A phenylalanine on a short strand near the N-terminus is the landmark of this site on a YolD-like protein from Bacillaceae. Beyond it, a largely helical stretch offers a mix of hydrophobic and charged side chains. The binder is a nanobody of 118 residues.

The target sequence: MFEPKPVFTTKPVQSQIMPEIIKGMLDSIMDMKRVTKVDYLQTFDISISSNGKNTYINHSQEEPHFRKQLTLTNVNNTFKGTVFIIDDSKTITVMLAEEY

The starting nanobody: EVQLVESGGGLVQPGGSLRLSCAASGFTISDYSMSWVRQAPGKGLEWIGRIDTDGSTNYNPSLQSLVTISRDNSKNTLYLQMNSLRAEDTATYYCARELEYYNLLYYWGQGTTVTVSS

The two are predicted to dock like this:
């Protein structure tokens, strides 16, 4: 899962989520691959610190259960919400959870 | 501001050929890997192929005999030549600019529709 292959963003992702956040999420999947088996569905809960300067990314998968938090600084992120990154064997797709 | 505008779609008979264009603005296409993707009605996105900064191309193996990607840097325009079209090639076709990591197709246009009708 998550071997090199084309990565697509949906139109809602393109319009709402800056590339730096998407890179952070993909980096998090690659880091997870080094320590556990990665599942086809990766879940990201994105939030913003109270002062607006930090973006928190809570990365999780269901099986095997794993979760971690990342913090991005120095990004002008305004997005809050849940994102799925899904490997369907041919491509990887980044989508909003509401699109699933 | 990155913009990609696809054109050249339309109705074509099975066995026919069509060339799609993608006009780029806000960046120089020769500085980035560029891709074509398509989405058939009710189906997921399918990657067609890419042209890299050095001009080399890579194609989806299932499509490589049917398609050719090229560009004209003086017009800042990407092309997709399609031959021997079949009904299953009916789709909306998009061009996309890859970011430098993960083959991430973040920037892509509104698409142009190709209908192959018997």
């Amino acid at each position: 899962m998550f071997e090199p292959k084309p990565v697509f963003t949906t139109k809602p992702v393109q319009s709402q989520i800056m590339p730096e956040i998407i890179k952070g999420m993909l980096d998090s999947i690659m880091d997870m691959k080094r320590v556990t088996k990665v599942d086809y569905l990766q879940t990201f809960d994105i939030s913003i610190s109270s002062n607006g300067k930090n973006t928190y990314i809570n990365h999780s998968q269901e099986e095997p259960h794993f979760r971690k938090q990342l913090t991005l600084t120095n990004v002008n992120n305004t997005f809050k919400g849940t994102v799925f990154i899904i490997d369907d064997s041919k491509t990887i797709t980044v989508m909003l959870a509401e699109e699933y | 501001e990155v913009q990609l505008v696809e054109s050249g779609g339309g109705l074509v008979q099975p066995g026919g050929s069509l060339r799609l264009s993608c006009a780029a603005s806000g960046f120089t296409i020769s500085d980035y890997s560029m891709s074509w993707v398509r989405q058939a009605p009710g189906k997921g996105l399918e990657w067609i192929g890419r042209i890299d900064t050095d001009g080399s191309t890579n194609y989806n193996p299932s499509l490589q005999s049917l398609v050719t990607i090229s560009r004209d840097n003086s017009k800042n325009t990407l092309y997709l030549q399609m031959n021997s079209l079949r009904a299953e090639d009916t789709a909306t076709y998009y061009c996309a600019r890859e970011l430098e990591y993960y083959n991430l197709l973040y920037y892509w246009g509104q698409g142009t529709t190709v209908t192959v009708s018997s």

Residues are numbered sequentially along each chain, not by an antibody scheme. At the start, the target's F8 lies against V37 and L45 of the binder's framework, while the binder's CDR3 loop pairs with the strand and reaches across to the helices. However believable they look, all structures and binding outcomes here are computed, not measured.

What happens with Y106T? The binder's Y106, in CDR3, rests against target Q14, M18, P19 and I22 and hydrogen-bonds to the backbone of Q14 and I17. Predicted affinity is far lower, and the candidate has no reliable placement on the target. Threonine keeps a hydroxyl but probably cannot carry it far enough or fill the ring's space.

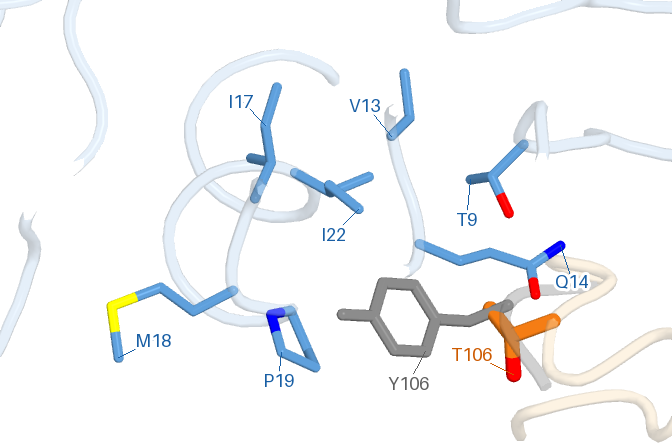
Y106T near target Q14, I17, P19 and I22, with the old side chain gray, the new one orange and target residues blue. In every panel, a dashed line is a polar contact in that particular model; only those that persist from model to model count as bonds in the text.

How does the starting design take L104W, L105Y and Y106S together? Binder L104 touches target V7 and I22, binder L105 lies on F8 and makes backbone hydrogen bonds to V7 and T9, and Y106 sits as before. The candidate is predicted to bind far more weakly. No trustworthy complex emerges, and the loss cannot be assigned to any one mutation.

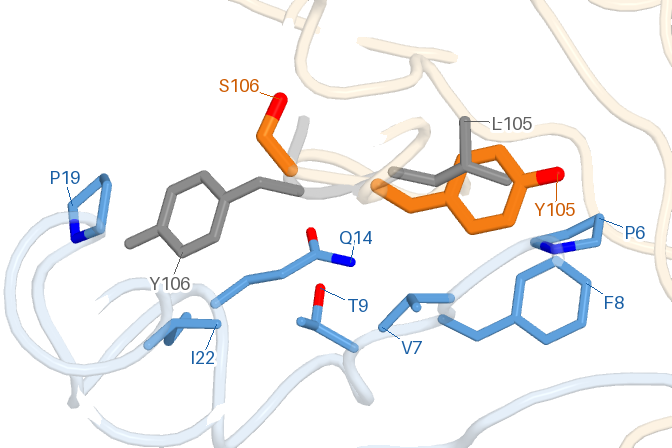
Y106S and L105Y, with target V7, F8, Q14 and I22.

What about N103W, where the binder's asparagine only pairs its backbone with that of target V7? The mutation is predicted to be helpful, and this candidate becomes the running best. Tryptophan keeps the backbone bond and also leans on target K5 and P6. Its broad ring likely covers nonpolar surface on the proline and the lysine's stem that asparagine leaves unused.

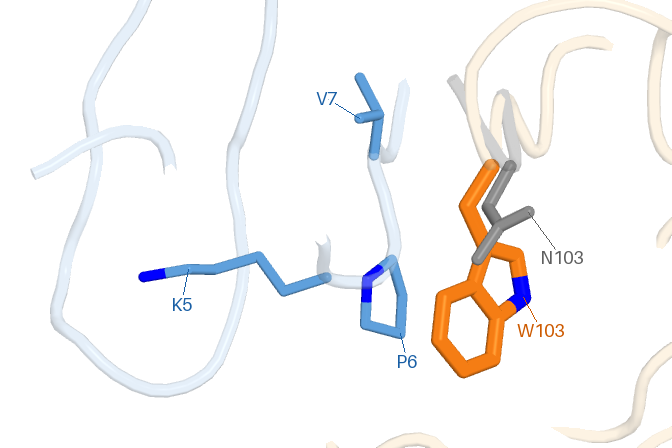
N103W beside target K5, P6 and V7.

With W103 in place, what does Y106V do? The binder's tyrosine has its earlier contacts and now also touches target T9, bonding to it through the backbone. Predicted affinity is much lower, with no convincing bound arrangement. Valine is hydrophobic, but it lacks the reach and the hydroxyl that this position seems to need.

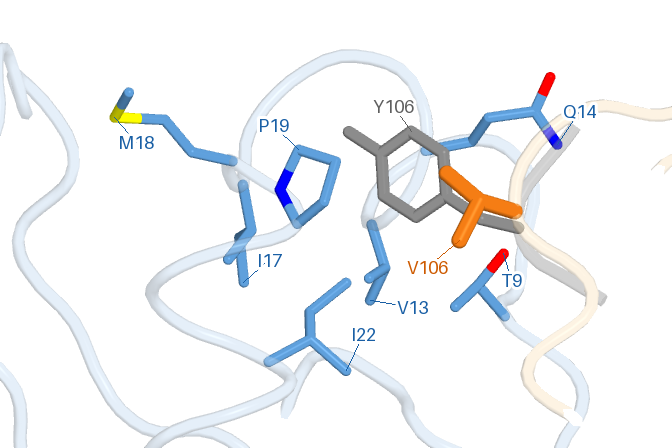
Y106V among target T9, Q14, I17, P19 and I22.

How does W103G fare, given that the binder's tryptophan covers target K5 and P6 and pairs with V7? This candidate is predicted to bind more weakly than the running best. Glycine only grazes V7, although binder L105 gains a backbone pairing with target T9. Lost packing and a more flexible loop are both plausible causes.

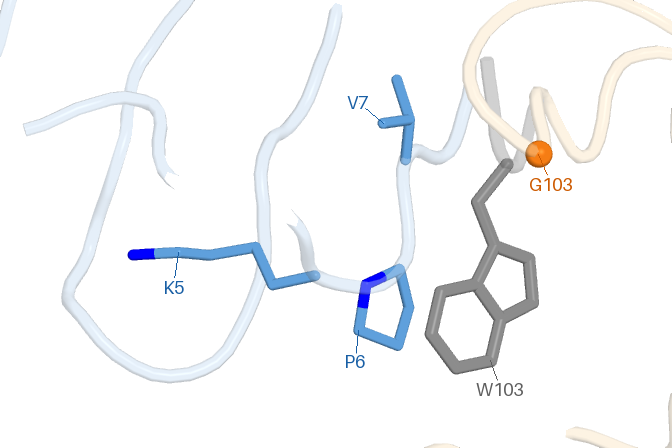
W103G beside target K5, P6 and V7.

What follows from Y101L, Y102F and L105V? Binder Y101 touches target K23, binder Y102 lies across L26, D27 and M30 and hydrogen-bonds to D27, and binder L105 meets V7 and F8. The set is predicted to be very harmful, leaving the binding position uncertain. Removing the Y102 hydroxyl or shortening L105 could each matter, but this candidate cannot separate them.

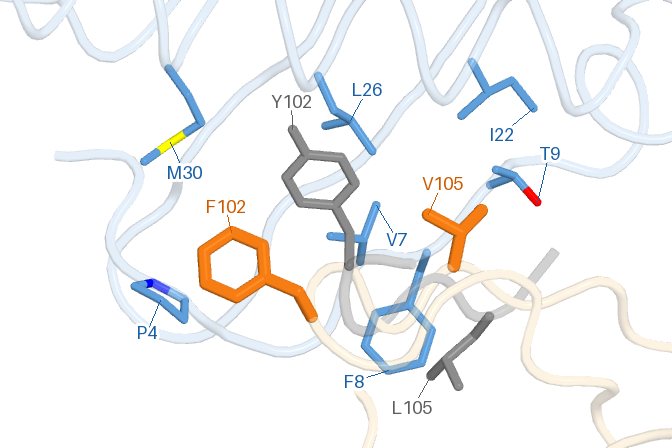
Y102F and L105V, with target V7, F8, L26 and M30.

And Y107V, at a binder CDR3 tyrosine that only brushes target Q14 and P19? Predicted affinity is lower. Valine keeps a faint touch on Q14, and binder W108 gains a backbone hydrogen bond to that residue. These contacts do not explain the decline.

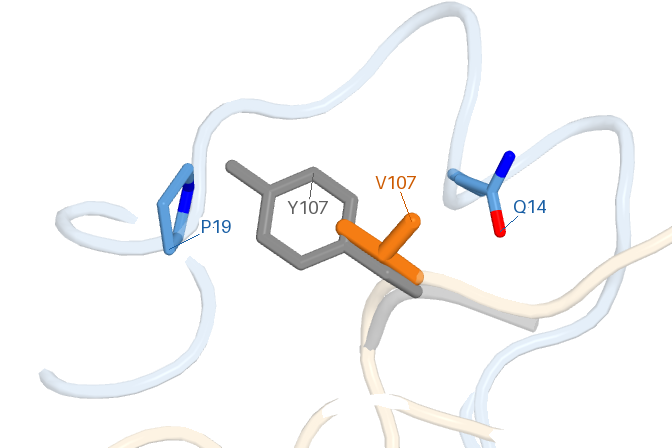
Y107V near target Q14 and P19.

Where do S33A, M34T and L99A lead? Binder S33 and M34, in CDR1, have no lasting contact with the target, while L99 in CDR3 rests on target P19. The candidate is predicted to bind far more tightly, and all three mutations join W103 in the running best.

A33 and T34 still make no steady contact, and A99 hardly reaches P19. Elsewhere, binder W47 and W108 gain packing on target F8, and Y101 on P19, while Y106 loses its hydrogen bond to target T9 and W108 loses its bonds to T9 and K11. The interface may be settling more snugly around F8, though no single mutation can take the credit.

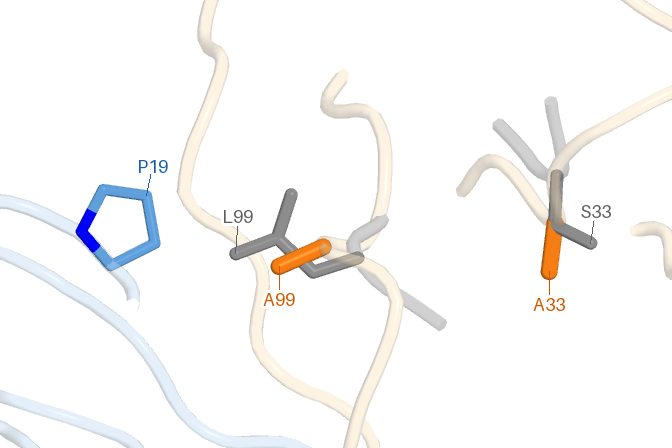
L99A and S33A, shown with target P19.

What does L105D do to the new running best? The binder's leucine lies against target F8, with its backbone bonded to V7 and T9. Predicted affinity is far lower, and the candidate cannot be placed with confidence. Burying a carboxylate against a phenyl ring probably costs favorable contacts with water and returns little.

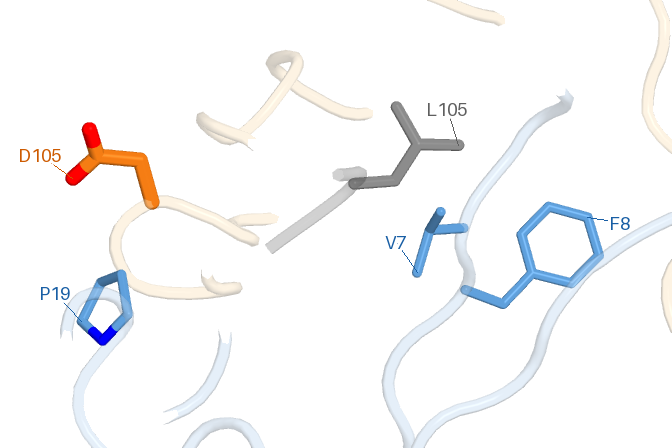
L105D laid onto the earlier design's pose, with target V7, F8 and P19.

How do I29V, Y101F and W103R play out? Binder I29, in CDR1, has no regular target contact, Y101 touches target P19 and K23, and W103 covers target P4, K5 and P6 while pairing with V7. The combination is predicted to be harmless but no real gain, so the running best stands. V29 stays out of the interface, F101 keeps the tyrosine's contacts, and R103 keeps all of the tryptophan's except P4. Arginine's long stem may stand in for the ring, although opposing effects could be cancelling.

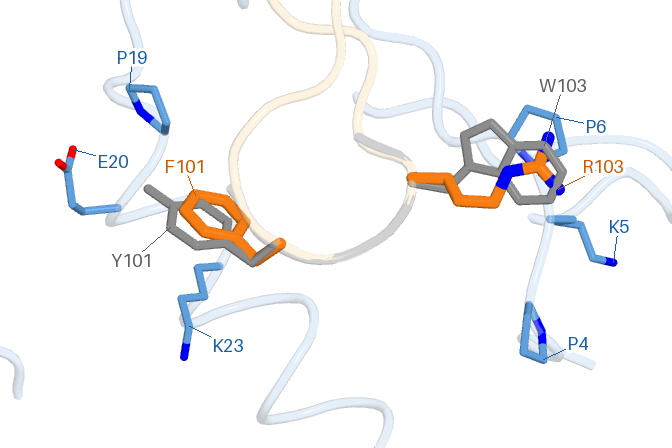
W103R and Y101F, with target P4, K5, P6, P19 and K23.

What of Y101W, Y102A and L104M? Binder Y101 meets target P19 and K23, and L104 meets target V7 and I22. Binder Y102 spans L26, D27 and M30, now hydrogen-bonding to both the side chain and backbone of D27. This candidate is predicted to bind much more weakly and yields no dependable complex. Stripping the Y102 ring from the helix is a reasonable suspect, but it is not tested alone.

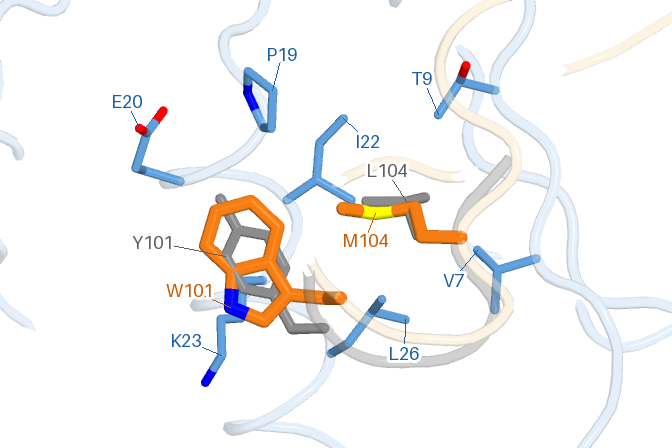
L104M and Y101W, with target V7, P19, I22 and K23.

What happens with L105S, again at the binder leucine that touches target F8 and bonds to V7 and T9? The mutation is predicted to be very harmful. Yet serine retains the backbone bonds and still touches F8, and binder W108 gains contact with target K11. The contacts alone do not account for this, but a small polar side chain presumably buries F8 much less well.

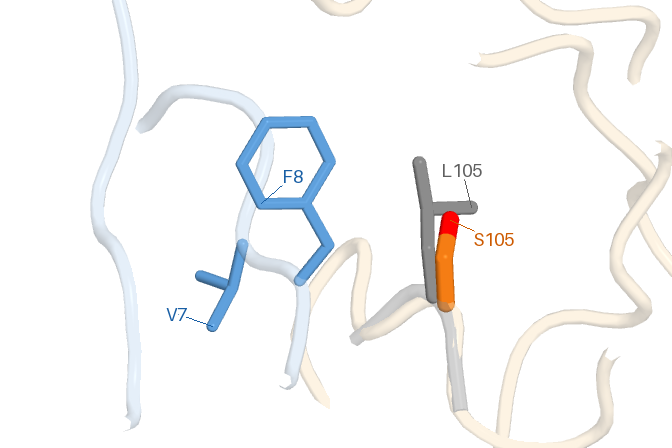
L105S beside target V7 and F8.

How does the running best respond to Y102W, Y106I and Y107S? Binder Y102 holds target L26, D27 and M30, and Y107 skims target P19. Binder Y106 bonds to the backbone of Q14 and I17 and nestles against them, P19 and I22. Predicted affinity is far lower, with no well-defined binding mode. That fits the earlier replacements of Y106, though the other mutations may contribute.

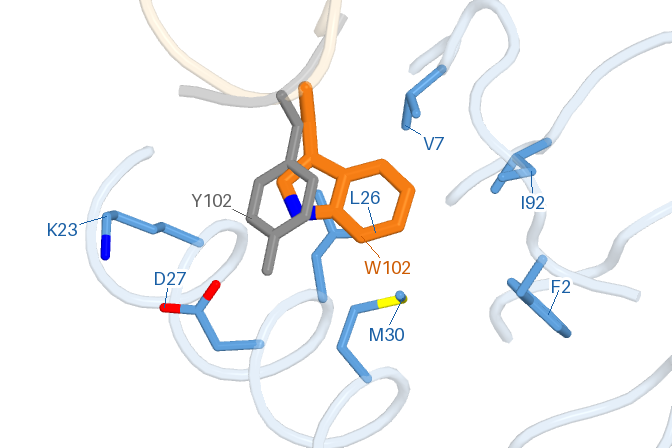
Y102W near target K23, L26, D27 and M30.

What comes of Y101W, Y102R and L105F? On the target, the first of these binder positions touches P19 and K23, the second L26, D27 and M30, and the third V7, F8 and T9. The candidate is predicted to bind far more weakly. W101 adds target E20, while R102 makes no stable contact at all. F105 adds target P6 but loses the T9 bond, F8 trades binder L45 and W108 for S35 and A96, and binder W47 reaches target T91. Either the lost grip on the helix or the rearrangement around F8 could be responsible.

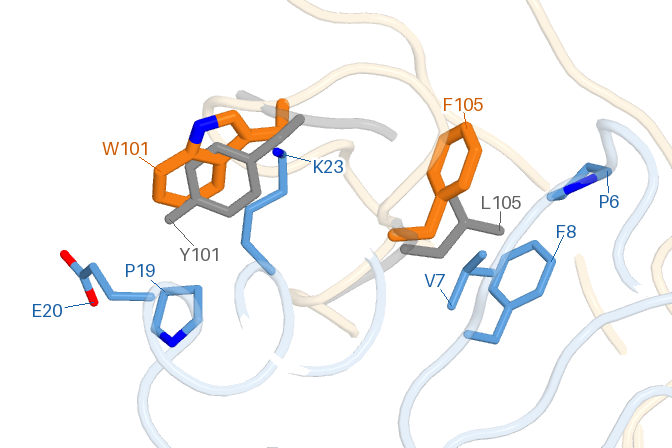
L105F and Y101W, with target P6, F8, P19, E20 and K23.

What about Y106F, where the binder's tyrosine sits against target Q14, I17, P19 and I22 and bonds to the backbone of the first two? Predicted affinity is much lower. Phenylalanine still fits against Q14, P19 and I22 and touches T9, but the hydrogen bonds and the I17 contact are gone. Since only the hydroxyl is removed, those bonds appear central to what Y106 contributes.

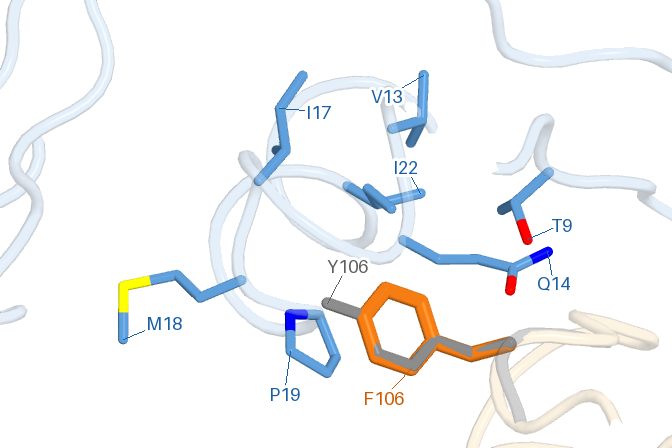
Y106F among target T9, Q14, I17, P19 and I22.

How does Y101R fare, replacing the binder ring that rests on target P19 and K23? Predicted affinity is higher, and this candidate becomes the running best. Arginine makes only glancing contact with target D27. Binder E100 now lies against target P19 and E20, despite sharing E20's negative charge, and Y102 loses its bond to the D27 backbone. A positive charge may ease this acidic neighborhood, but the contacts give no clear explanation.

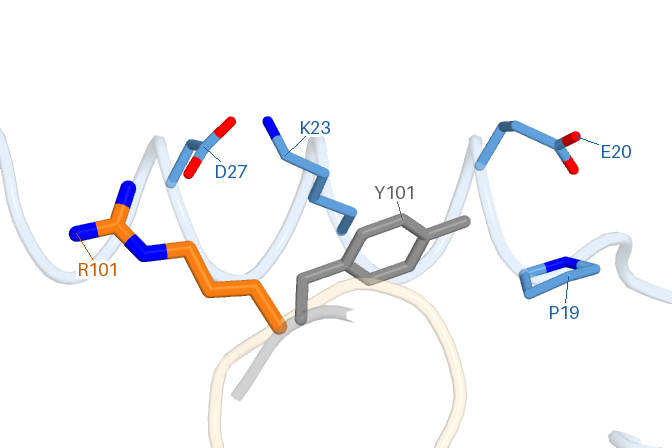
Y101R near target P19, E20, K23 and D27.

The overall best carries S33A, M34T, L99A, Y101R and N103W. It is predicted to bind far more tightly than the starting nanobody, and its interface is modelled with confidence.

Its sequence: EVQLVESGGGLVQPGGSLRLSCAASGFTISDYATSWVRQAPGKGLEWIGRIDTDGSTNYNPSLQSLVTISRDNSKNTLYLQMNSLRAEDTATYYCAREAERYWLLYYWGQGTTVTVSS

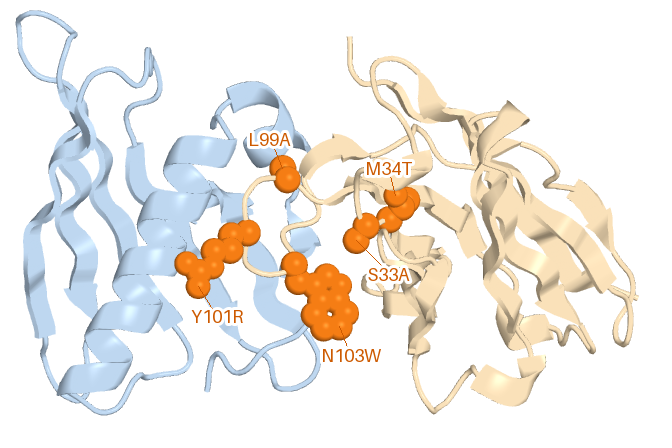
The whole final complex, with the target pale blue, the binder pale orange and side chains that differ from the start as orange spheres.

So what does this target want from a binder? Along the strand, the predictions favor backbone pairing with target V7 through binder positions 103 and 105, with a large side chain at 103, such as tryptophan, to cover P4 to P6. They favor a hydrophobic enclosure for target F8, built from binder L105 and framework V37, L45, W47 and W108. Toward the helices, they favor tyrosine at binder position 106, with both its ring and its hydroxyl. Binder Y102, on target L26, D27 and M30, and binder L104, between V7 and I22, also look worth keeping, although they are changed only in combinations.

There is more room at the edges, where the predictions favor arginine at binder position 101 and A33, T34 and A99 as a group. They argue against replacing Y106, even with phenylalanine, against a small polar or acidic residue at 105, and, less strongly, against glycine at 103 or valine at 107.